Designing a minibinder against FabZ

The target is FabZ from Posidoniimonas, the 3-hydroxyacyl-[acyl-carrier-protein] dehydratase of bacterial fatty acid synthesis.

Target sequence: MSSEEITNAIPHRPPFLLIDEVTERGENTITCTKTFSGDEFWFAGHYPDFPIMPGVLLCEGAMQAGAVMLSGMLGSETDGKVPVATRANNVQFRQMVRPGDTVEYTVELTERLADAFFMKAKVTNITAGRLACRFEFACTLAEPQ

Starting minibinder, 80 residues: GEEELEAAQAFFAELFAESDDPMNLALFLMREIREAYLRGDETLSEQFGGVTPLEIFVELLKAFVKEEEEMYLKSADDDD

A model of the two together, with the target as the first chain:
């Protein structure tokens, strides 16, 4: 559940690492959390007088959680490749996420076709107690760049 | 400077306006800028007149604001 476990599972690093810890793992699910302090570089620009998390970054955080899940599931089967998100579908934004809020990413693997992995994702603003984002996405295994 | 930042934002805004799938375009562009930052690749900075990759990233997010607002408004209608 440490940041070391996460950084061993995926190549993402600060300032682009959007997961603090893994709080739960199931057979085909993962739950991760992130607290956004407000010091993140994007808040100065989004929106200067009314800071909120960019919705695209909420999706990115959930995709990173999905990549952590796949890394753990596949282990050495990845053969040095990394899970890479390819497309997001049916993206819905609900509750805004503000500086200081904690989100929970919940990701479920719904189908695997060879090296294509299909996921459902929820981002819950647990500080507000409401859904922030829901979407679907796909990952594939790719060579590290 | 401010002129270069405004030019970057306008560039991304035009890409989003012409795209059939602005959400996935935004995700793709964020990945490209992230990789440029992590590699120390100055090509993007040079293309945008010397602004940094992180500054370019912020301008991309600003350019996506209209799409994002529409998505929140659509969800608000669904919540009534």
């Amino acid at each position: 559940m440490s940041s070391e476990e996460i950084t061993n599972a995926i190549p993402h690093r600060p300032p682009f690492l959007l997961i603090d810890e893994v709080t739960e793992r199931g057979e085909n699910t993962i739950t991760c959390t992130k607290t956004f302090s407000g010091d993140e570089f994007w808040f100065a620009g989004h929106y200067p007088d009314f800071p909120i998390m960019p919705g695209v970054l909420l999706c990115e955080g959930a995709m990173q959680a999905g990549a952590v899940m796949l890394s753990g599931m596949l282990g050495s089967e990845t053969d040095g490749k990394v899970p890479v998100a390819t497309r997001a579908n049916n993206v819905q934004f609900r509750q805004m996420v503000r500086p200081g809020d904690t989100v929970e990413y919940t990701v479920e693997l719904t189908e695997r076709l060879a090296d294509a992995f299909f996921m459902k994702a929820k981002v819950t603003n647990i500080t507000a107690g409401r859904l922030a984002c829901r979407f679907e996405f796909a990952c594939t295994l790719a060579e590290p760049q | 400077g401010e002129e270069e930042l405004e030019a970057a934002q306008a560039f991304f805004a035009e890409l989003f306006a012409e795209s059939d799938d602005p959400m996935n375009l935004a995700l793709f562009l964020m990945r490209e800028i992230r990789e440029a930052y992590l590699r120390g690749d100055e090509t993007l900075s040079e293309q945008f007149g010397g602004v940094t990759p992180l500054e370019i990233f912020v301008e991309l997010l600003k350019a996506f604001v209209k799409e994002e607002e529409e998505m929140y408004l659509k969800s608000a209608d669904d919540d009534d």

The site on the target includes a helix bearing G55, V56, L57, C59 and M63, a strand around R87, and loops around F16, F41 and F93. The binder faces it mainly with helices 2 and 4. All structures and binding outcomes here come from computation, and none has been measured. Each candidate is made from, and compared with, the baseline, meaning the best design so far. Substitutions always refer to the binder.

1. What does D21E/E68F do to the starting design? Result: It is predicted to destabilize the complex and is dropped. Binder loop position 21 keeps its salt bridge with target R87. On helix 4, binder E68 hydrogen-bonds to target H46 and the G55 backbone, whereas phenylalanine cannot make these bonds and finds no lasting contact. That loss is the likelier cause.

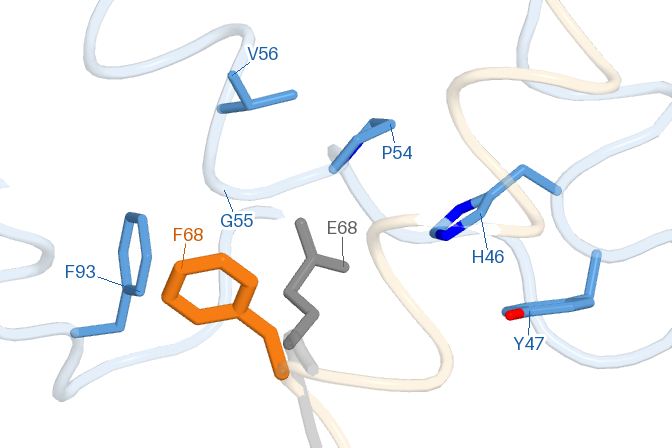
E68F near target H46, G55 and F93, with the old side chain gray, the new one orange and target residues blue. These views use one predicted model apiece and draw its polar contacts as dashes; the discussion ignores those that don't recur across predictions.

2. How does L27Y/D78H fare? Result: It ranks worse, so the baseline stands. On helix 2, binder L27 rests against target V56 and M63. Tyrosine hydrogen-bonds to the target V56 backbone and lies against E60 and M63, where its larger, polar ring may fit less well. D78H removes only a glancing contact with target R94.

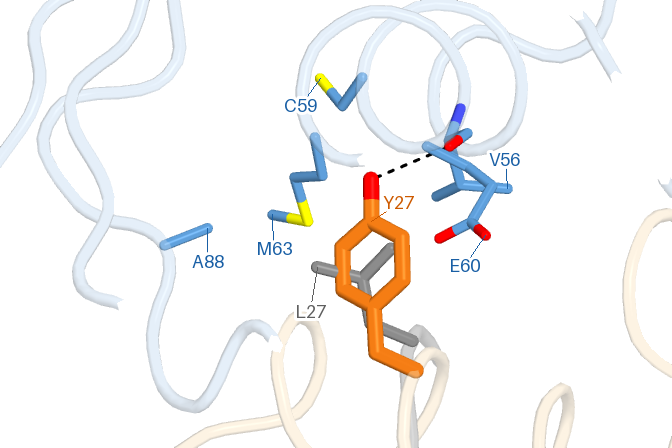
L27Y beside target V56, E60 and M63.

3. What happens with M23W/E68A? Result: Predicted binding is far weaker, and neither substitution is kept. In the baseline, binder M23 on helix 2 sits among target V56, C59, V91 and F93. The candidate cannot be placed reliably, so explanations are tentative: tryptophan may crowd this patch, and alanine lacks the hydrogen-bonding carboxylate of binder E68.

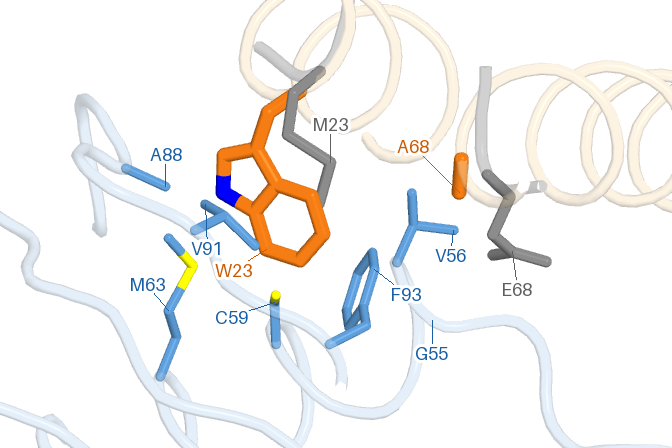
M23W/E68A laid onto the earlier design's pose, near target G55, V56, C59 and F93.

4. How does L38Q/F57Y compare with the baseline? Result: It is predicted to bind better and becomes the baseline. Binder L38 on helix 2 has no stable partner, but glutamine's amide hydrogen-bonds to the backbone of target P11 and R13. On helix 4, either ring at binder position 57 touches target F16, F41 and L57. The new bonds plausibly explain the gain, although binder R34 loses its polar links to target H12 and E60.

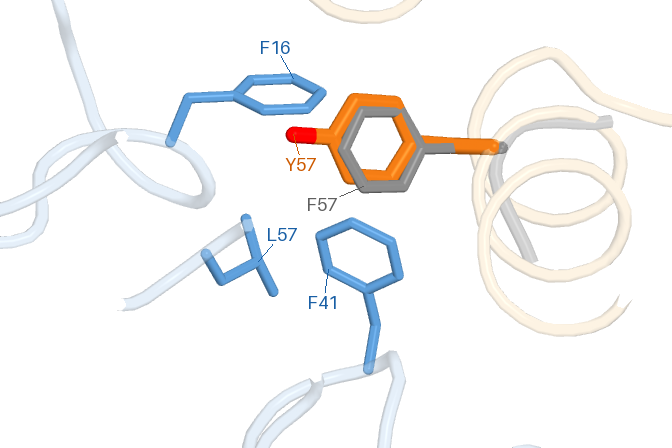
F57Y beside target F16, F41 and L57.

5. What is the effect of L27D/E68R? Result: It is predicted to be strongly deleterious and is discarded. No reliable bound arrangement emerges. Aspartate may put a charge against hydrophobic target V56 and M63, while arginine cannot accept the hydrogen bonds that binder E68 takes from the backbone of target G55 and V56.

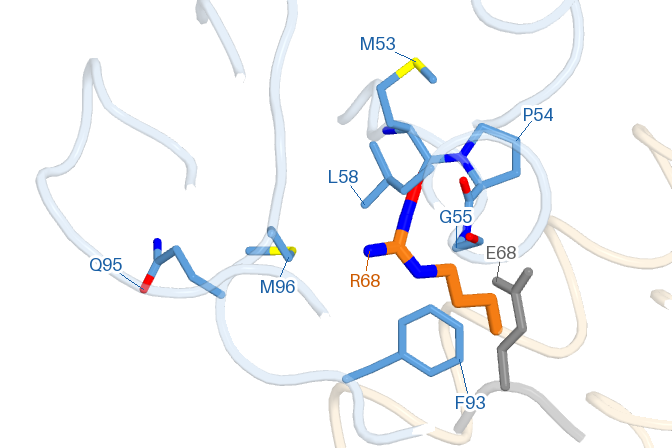
E68R with target P54, G55, F93 and M96.

6. Where does M23F/A26M/Y57F rank? Result: It ranks better, and all three substitutions carry forward. Binder F23 keeps methionine's contacts with target V56, C59 and V91 and also reaches A88 and F93. One turn along helix 2, binder M26 settles against target V56, which alanine only grazes. Binder position 57 returns to phenylalanine with the same partners. Fuller hydrophobic packing is a likely reason, though no substitution is tested alone.

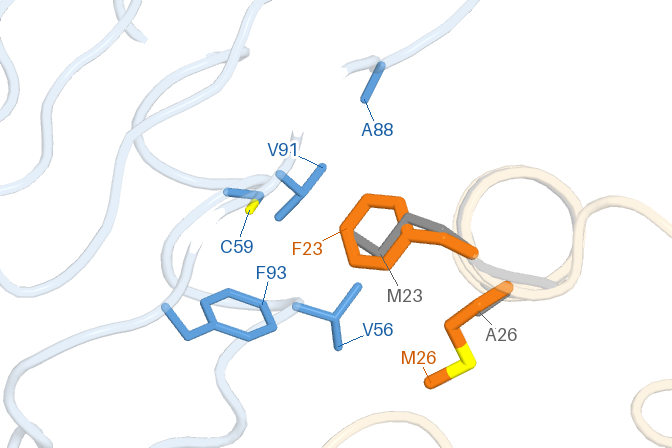
M23F/A26M among target V56, C59, A88, V91 and F93.

7. Does L61Y/A76S change the prediction? Result: It is predicted to be about neutral, and the baseline stays. Binder L61 on helix 4 touches target W42 and P54. Tyrosine keeps target P54, trades W42 for H46 and V56, and hydrogen-bonds to H46, so gains and losses may cancel. Binder position 76 stays clear of the target.

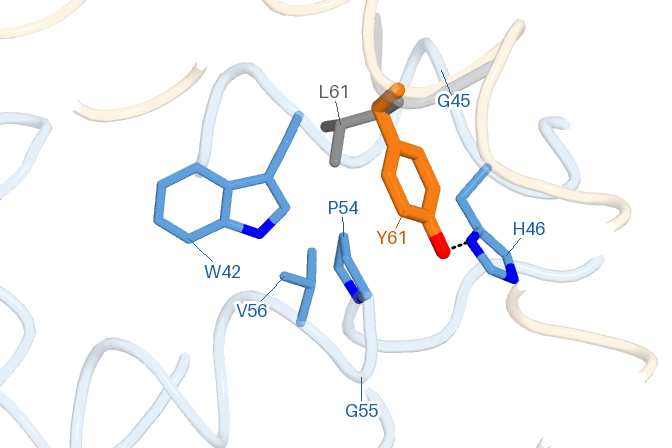
L61Y near target W42, H46, P54 and V56.

8. What follows from E69Y/Y72D/S75T? Result: The candidate is predicted to bind worse and is set aside. Binder Y72 lies against target F93, R94 and M96, binder S75 hydrogen-bonds to the target F93 backbone, and binder E69 brushes target Y47. None of the replacements holds a contact, and binder M71 also leaves target V91 and F93, suggesting that this end of helix 4 loosens.

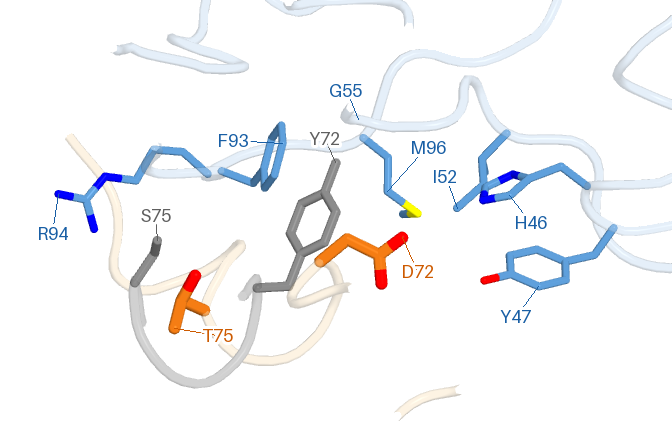
Y72D/S75T with target F93, R94 and M96.

9. How does F23L/N24S affect the complex? Result: Predicted binding is essentially unchanged, and the pair is not adopted. Of phenylalanine's partners, binder L23 retains only target A88, and binder S24 lacks asparagine's hydrogen bond to that residue's backbone. New contacts from binder L27 to target R87, and from binder V58 to target W42 and G45, may compensate, but the contacts do not clearly explain this tolerance.

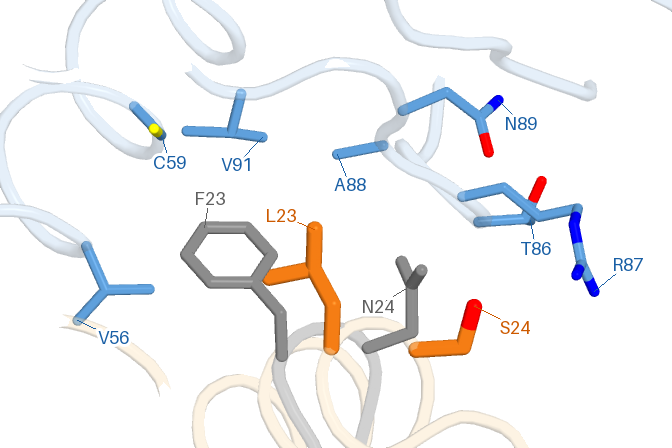
F23L/N24S near target V56, R87, A88 and V91.

10. What does Q9R/F23M/M71A do? Result: It is predicted to destabilize the complex and is not kept. Binder M23 reaches only target V91, and shortening binder M71 on helix 4 removes its packing against target V91 and F93. Both substitutions thin the cover over one hydrophobic patch, and either could be responsible. Binder position 9, on helix 1, has no steady partner before or after.

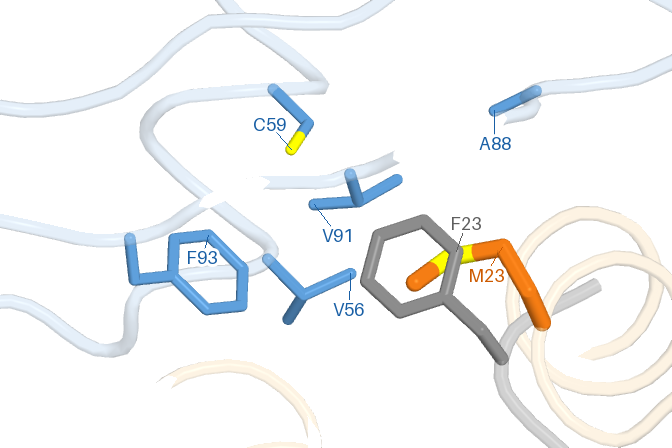
F23M among target V56, C59, A88, V91 and F93.

11. What is predicted for R34Y/L61W? Result: It ranks far worse, leaving the baseline in place. On helix 2, binder Y34 keeps arginine's packing against target H12 and F16 and adds hydrogen bonds to the P11 and R13 backbone. Binder W61 adds target H46 to leucine's partners. These contacts do not account for the drop, though the bulkier rings may shift the binder, whose F23 and L27 lose target A88 and M63, respectively.

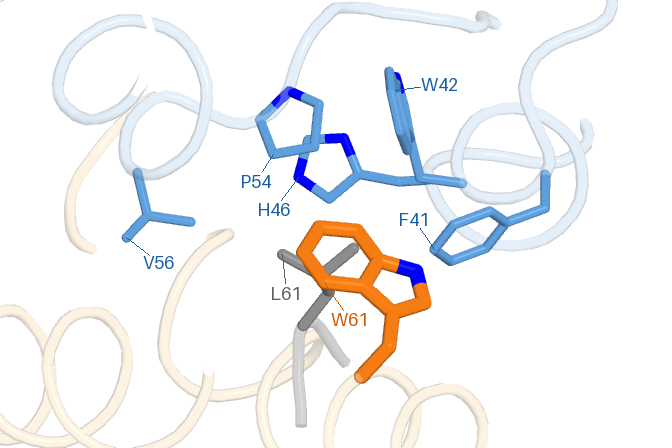
L61W beside target W42, H46 and P54.

12. How does Q38L/E69D perform? Result: Predicted binding is weaker, so the baseline is retained. Leucine at binder position 38 cannot form glutamine's hydrogen bonds to the backbone of target P11 and R13, and only skims that loop. E69D gives up just a faint contact with target Y47. Together with candidate 4, this points to glutamine as useful here, although neither candidate isolates it.

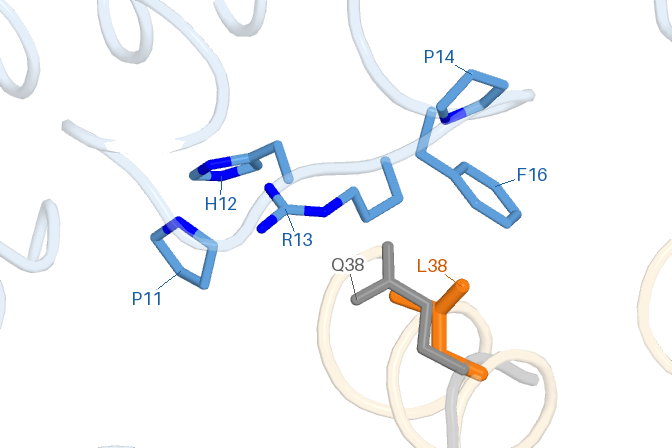
Q38L beside target P11, R13 and P14.

13. What comes of R31A/V58I/Y72L? Result: It is predicted to be deleterious and is dropped. On helix 2, R31A removes a hydrogen bond to the target A85 backbone. On helix 4, Y72L loses target F93, R94 and M96, while binder I58 touches target F41 as valine does. The losses at binder positions 31 and 72 seem the likelier causes.

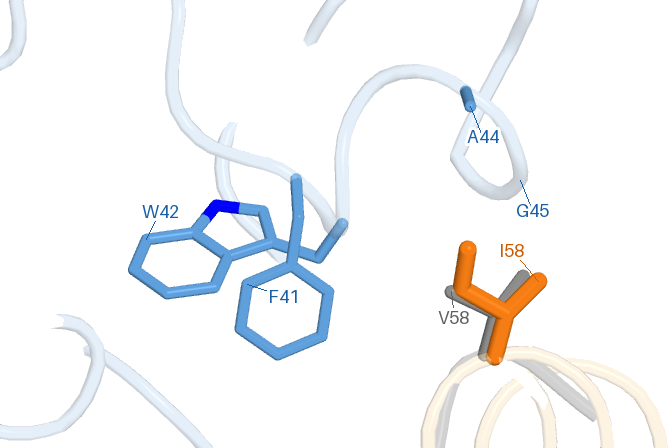
V58I near target F41, W42 and G45.

14. How does P53L/V65A fare? Result: It is predicted to stabilize the complex and becomes the baseline. Binder position 53 makes no lasting target contact as either residue, and binder A65 touches target Y47 as valine does. Nearby, binder V58 gains target W42 and G45, and binder L61 gains target L57. Both new residues favor helices more than those they replace, and alanine is smaller, so helix 4 may be steadier or sit closer.

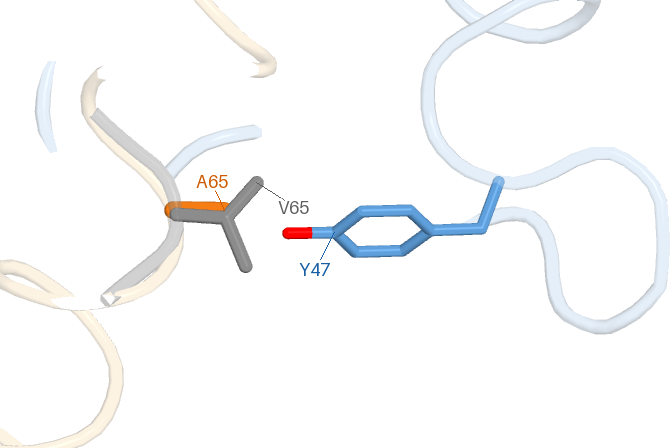
V65A beside target Y47.

15. Where does F23L/L27A/E68A stand? Result: It is predicted to bind worse and is rejected. Binder L23 holds only target A88 and V91, and L27A gives up target M63. E68A loses the hydrogen bonds to the backbone of target G55 and V56, along with the surrounding packing. Since F23L is tolerated in candidate 9, the other two substitutions are the stronger suspects.

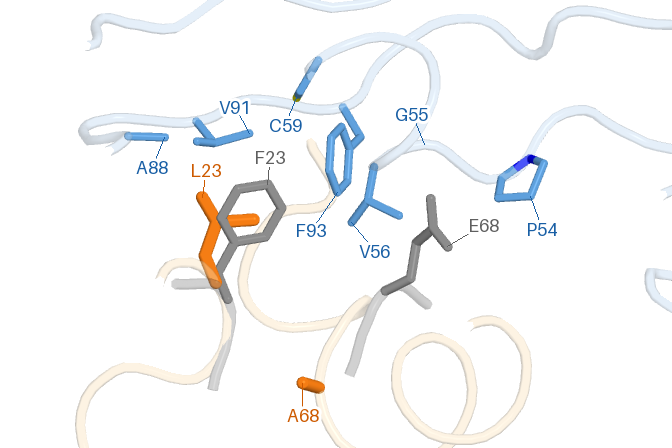
F23L/E68A near target G55, V56, A88, V91 and F93.

16. What is the effect of F23W/M30I/V58L? Result: It ranks worse, and the baseline holds. Binder W23 gains target G55 but loses C59 and A88, suggesting that the larger ring sits differently. On helix 2, binder I30 keeps target V56 and also meets the charged E60, while on helix 4 binder L58 loses target G45. Their separate effects are unresolved.

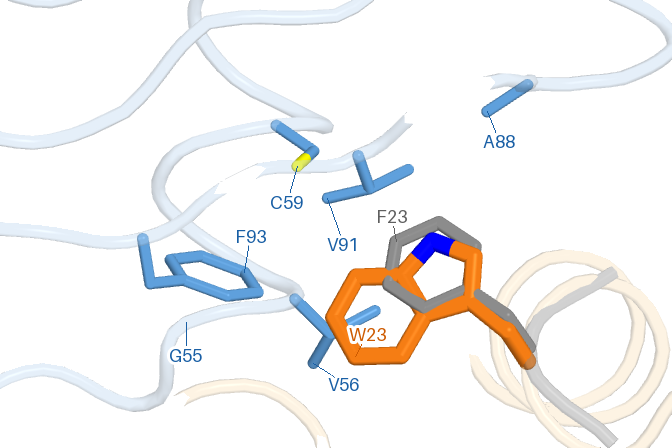
F23W among target G55, V56, C59, A88 and F93.

17. What happens with F23I/L54N/F57I? Result: It is predicted to destabilize the complex greatly and is not carried forward. Binder I23 touches only target V91. On helix 4, polar binder N54 keeps target F41 but loses P15 and F16, and binder I57 no longer reaches target L57. Weakening two hydrophobic patches at once may explain the size of the drop.

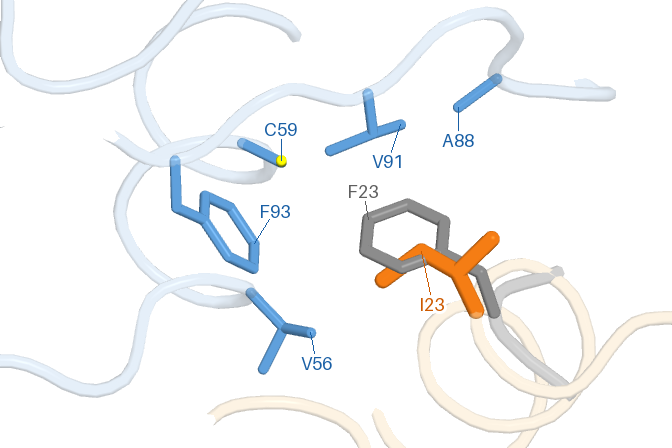
F23I with target V56, C59, A88, V91 and F93.

18. How does L61F/Y72R/S75A compare? Result: Predicted binding is weaker, and the baseline is unchanged. Binder F61 adds target V56 to leucine's partners. Binder R72 keeps target F93 and hydrogen-bonds to the R94 backbone but loses M96. Binder A75 exchanges serine's bond to the target F93 backbone for contacts with Q92 and R94. Farther away, binder Q38 loses its hydrogen bonds, so a shift across the interface may contribute.

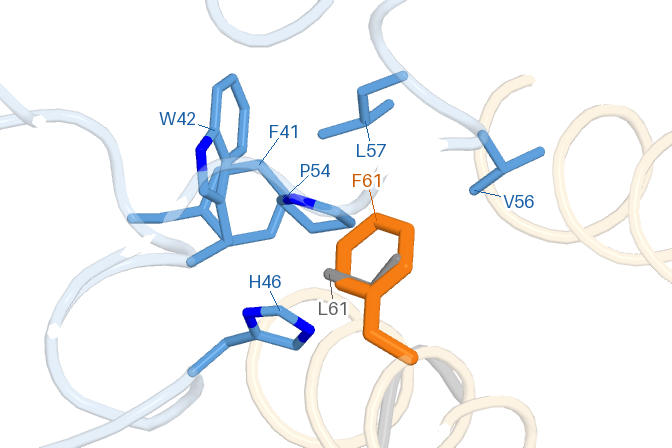
L61F beside target W42, P54, V56 and L57.

The best design overall is candidate 14, which carries M23F/A26M/L38Q/P53L/V65A relative to the start. It ranks far better than the starting design, and its interface is predicted with confidence.

Final sequence: GEEELEAAQAFFAELFAESDDPFNLMLFLMREIREAYQRGDETLSEQFGGVTLLEIFVELLKAFAKEEEEMYLKSADDDD

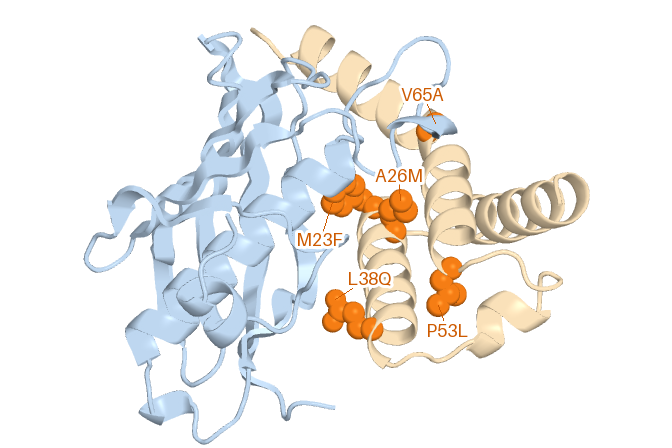
The whole final complex, with the target pale blue, the binder pale orange and side chains that differ from the start as orange spheres.

On binder helix 2, the predictions favor hydrophobic side chains facing the target's helix: F23 among target V56, C59, A88, V91 and F93, with binder M26 and M30 on target V56 and binder L27 on target M63. Polar groups flank them, notably an amide at binder position 38 for the backbone of target P11 and R13.

On helix 4, they favor nonpolar binder L54, F57, V58 and L61 over target F16, F41, W42 and L57, with the helix-forming pair of binder L53 and A65. They also favor glutamate at binder position 68 for the backbone of target G55 and V56, and binder M71, Y72 and S75 along the target's F93 loop.

The predictions argue against replacing binder E68 or Y72, since every candidate that does so ranks worse. They also disfavor tryptophan at binder position 23 or 61, replacing binder L27, and trimming several hydrophobic contacts together. Because all substitutions come in combinations, each single-position preference remains an inference.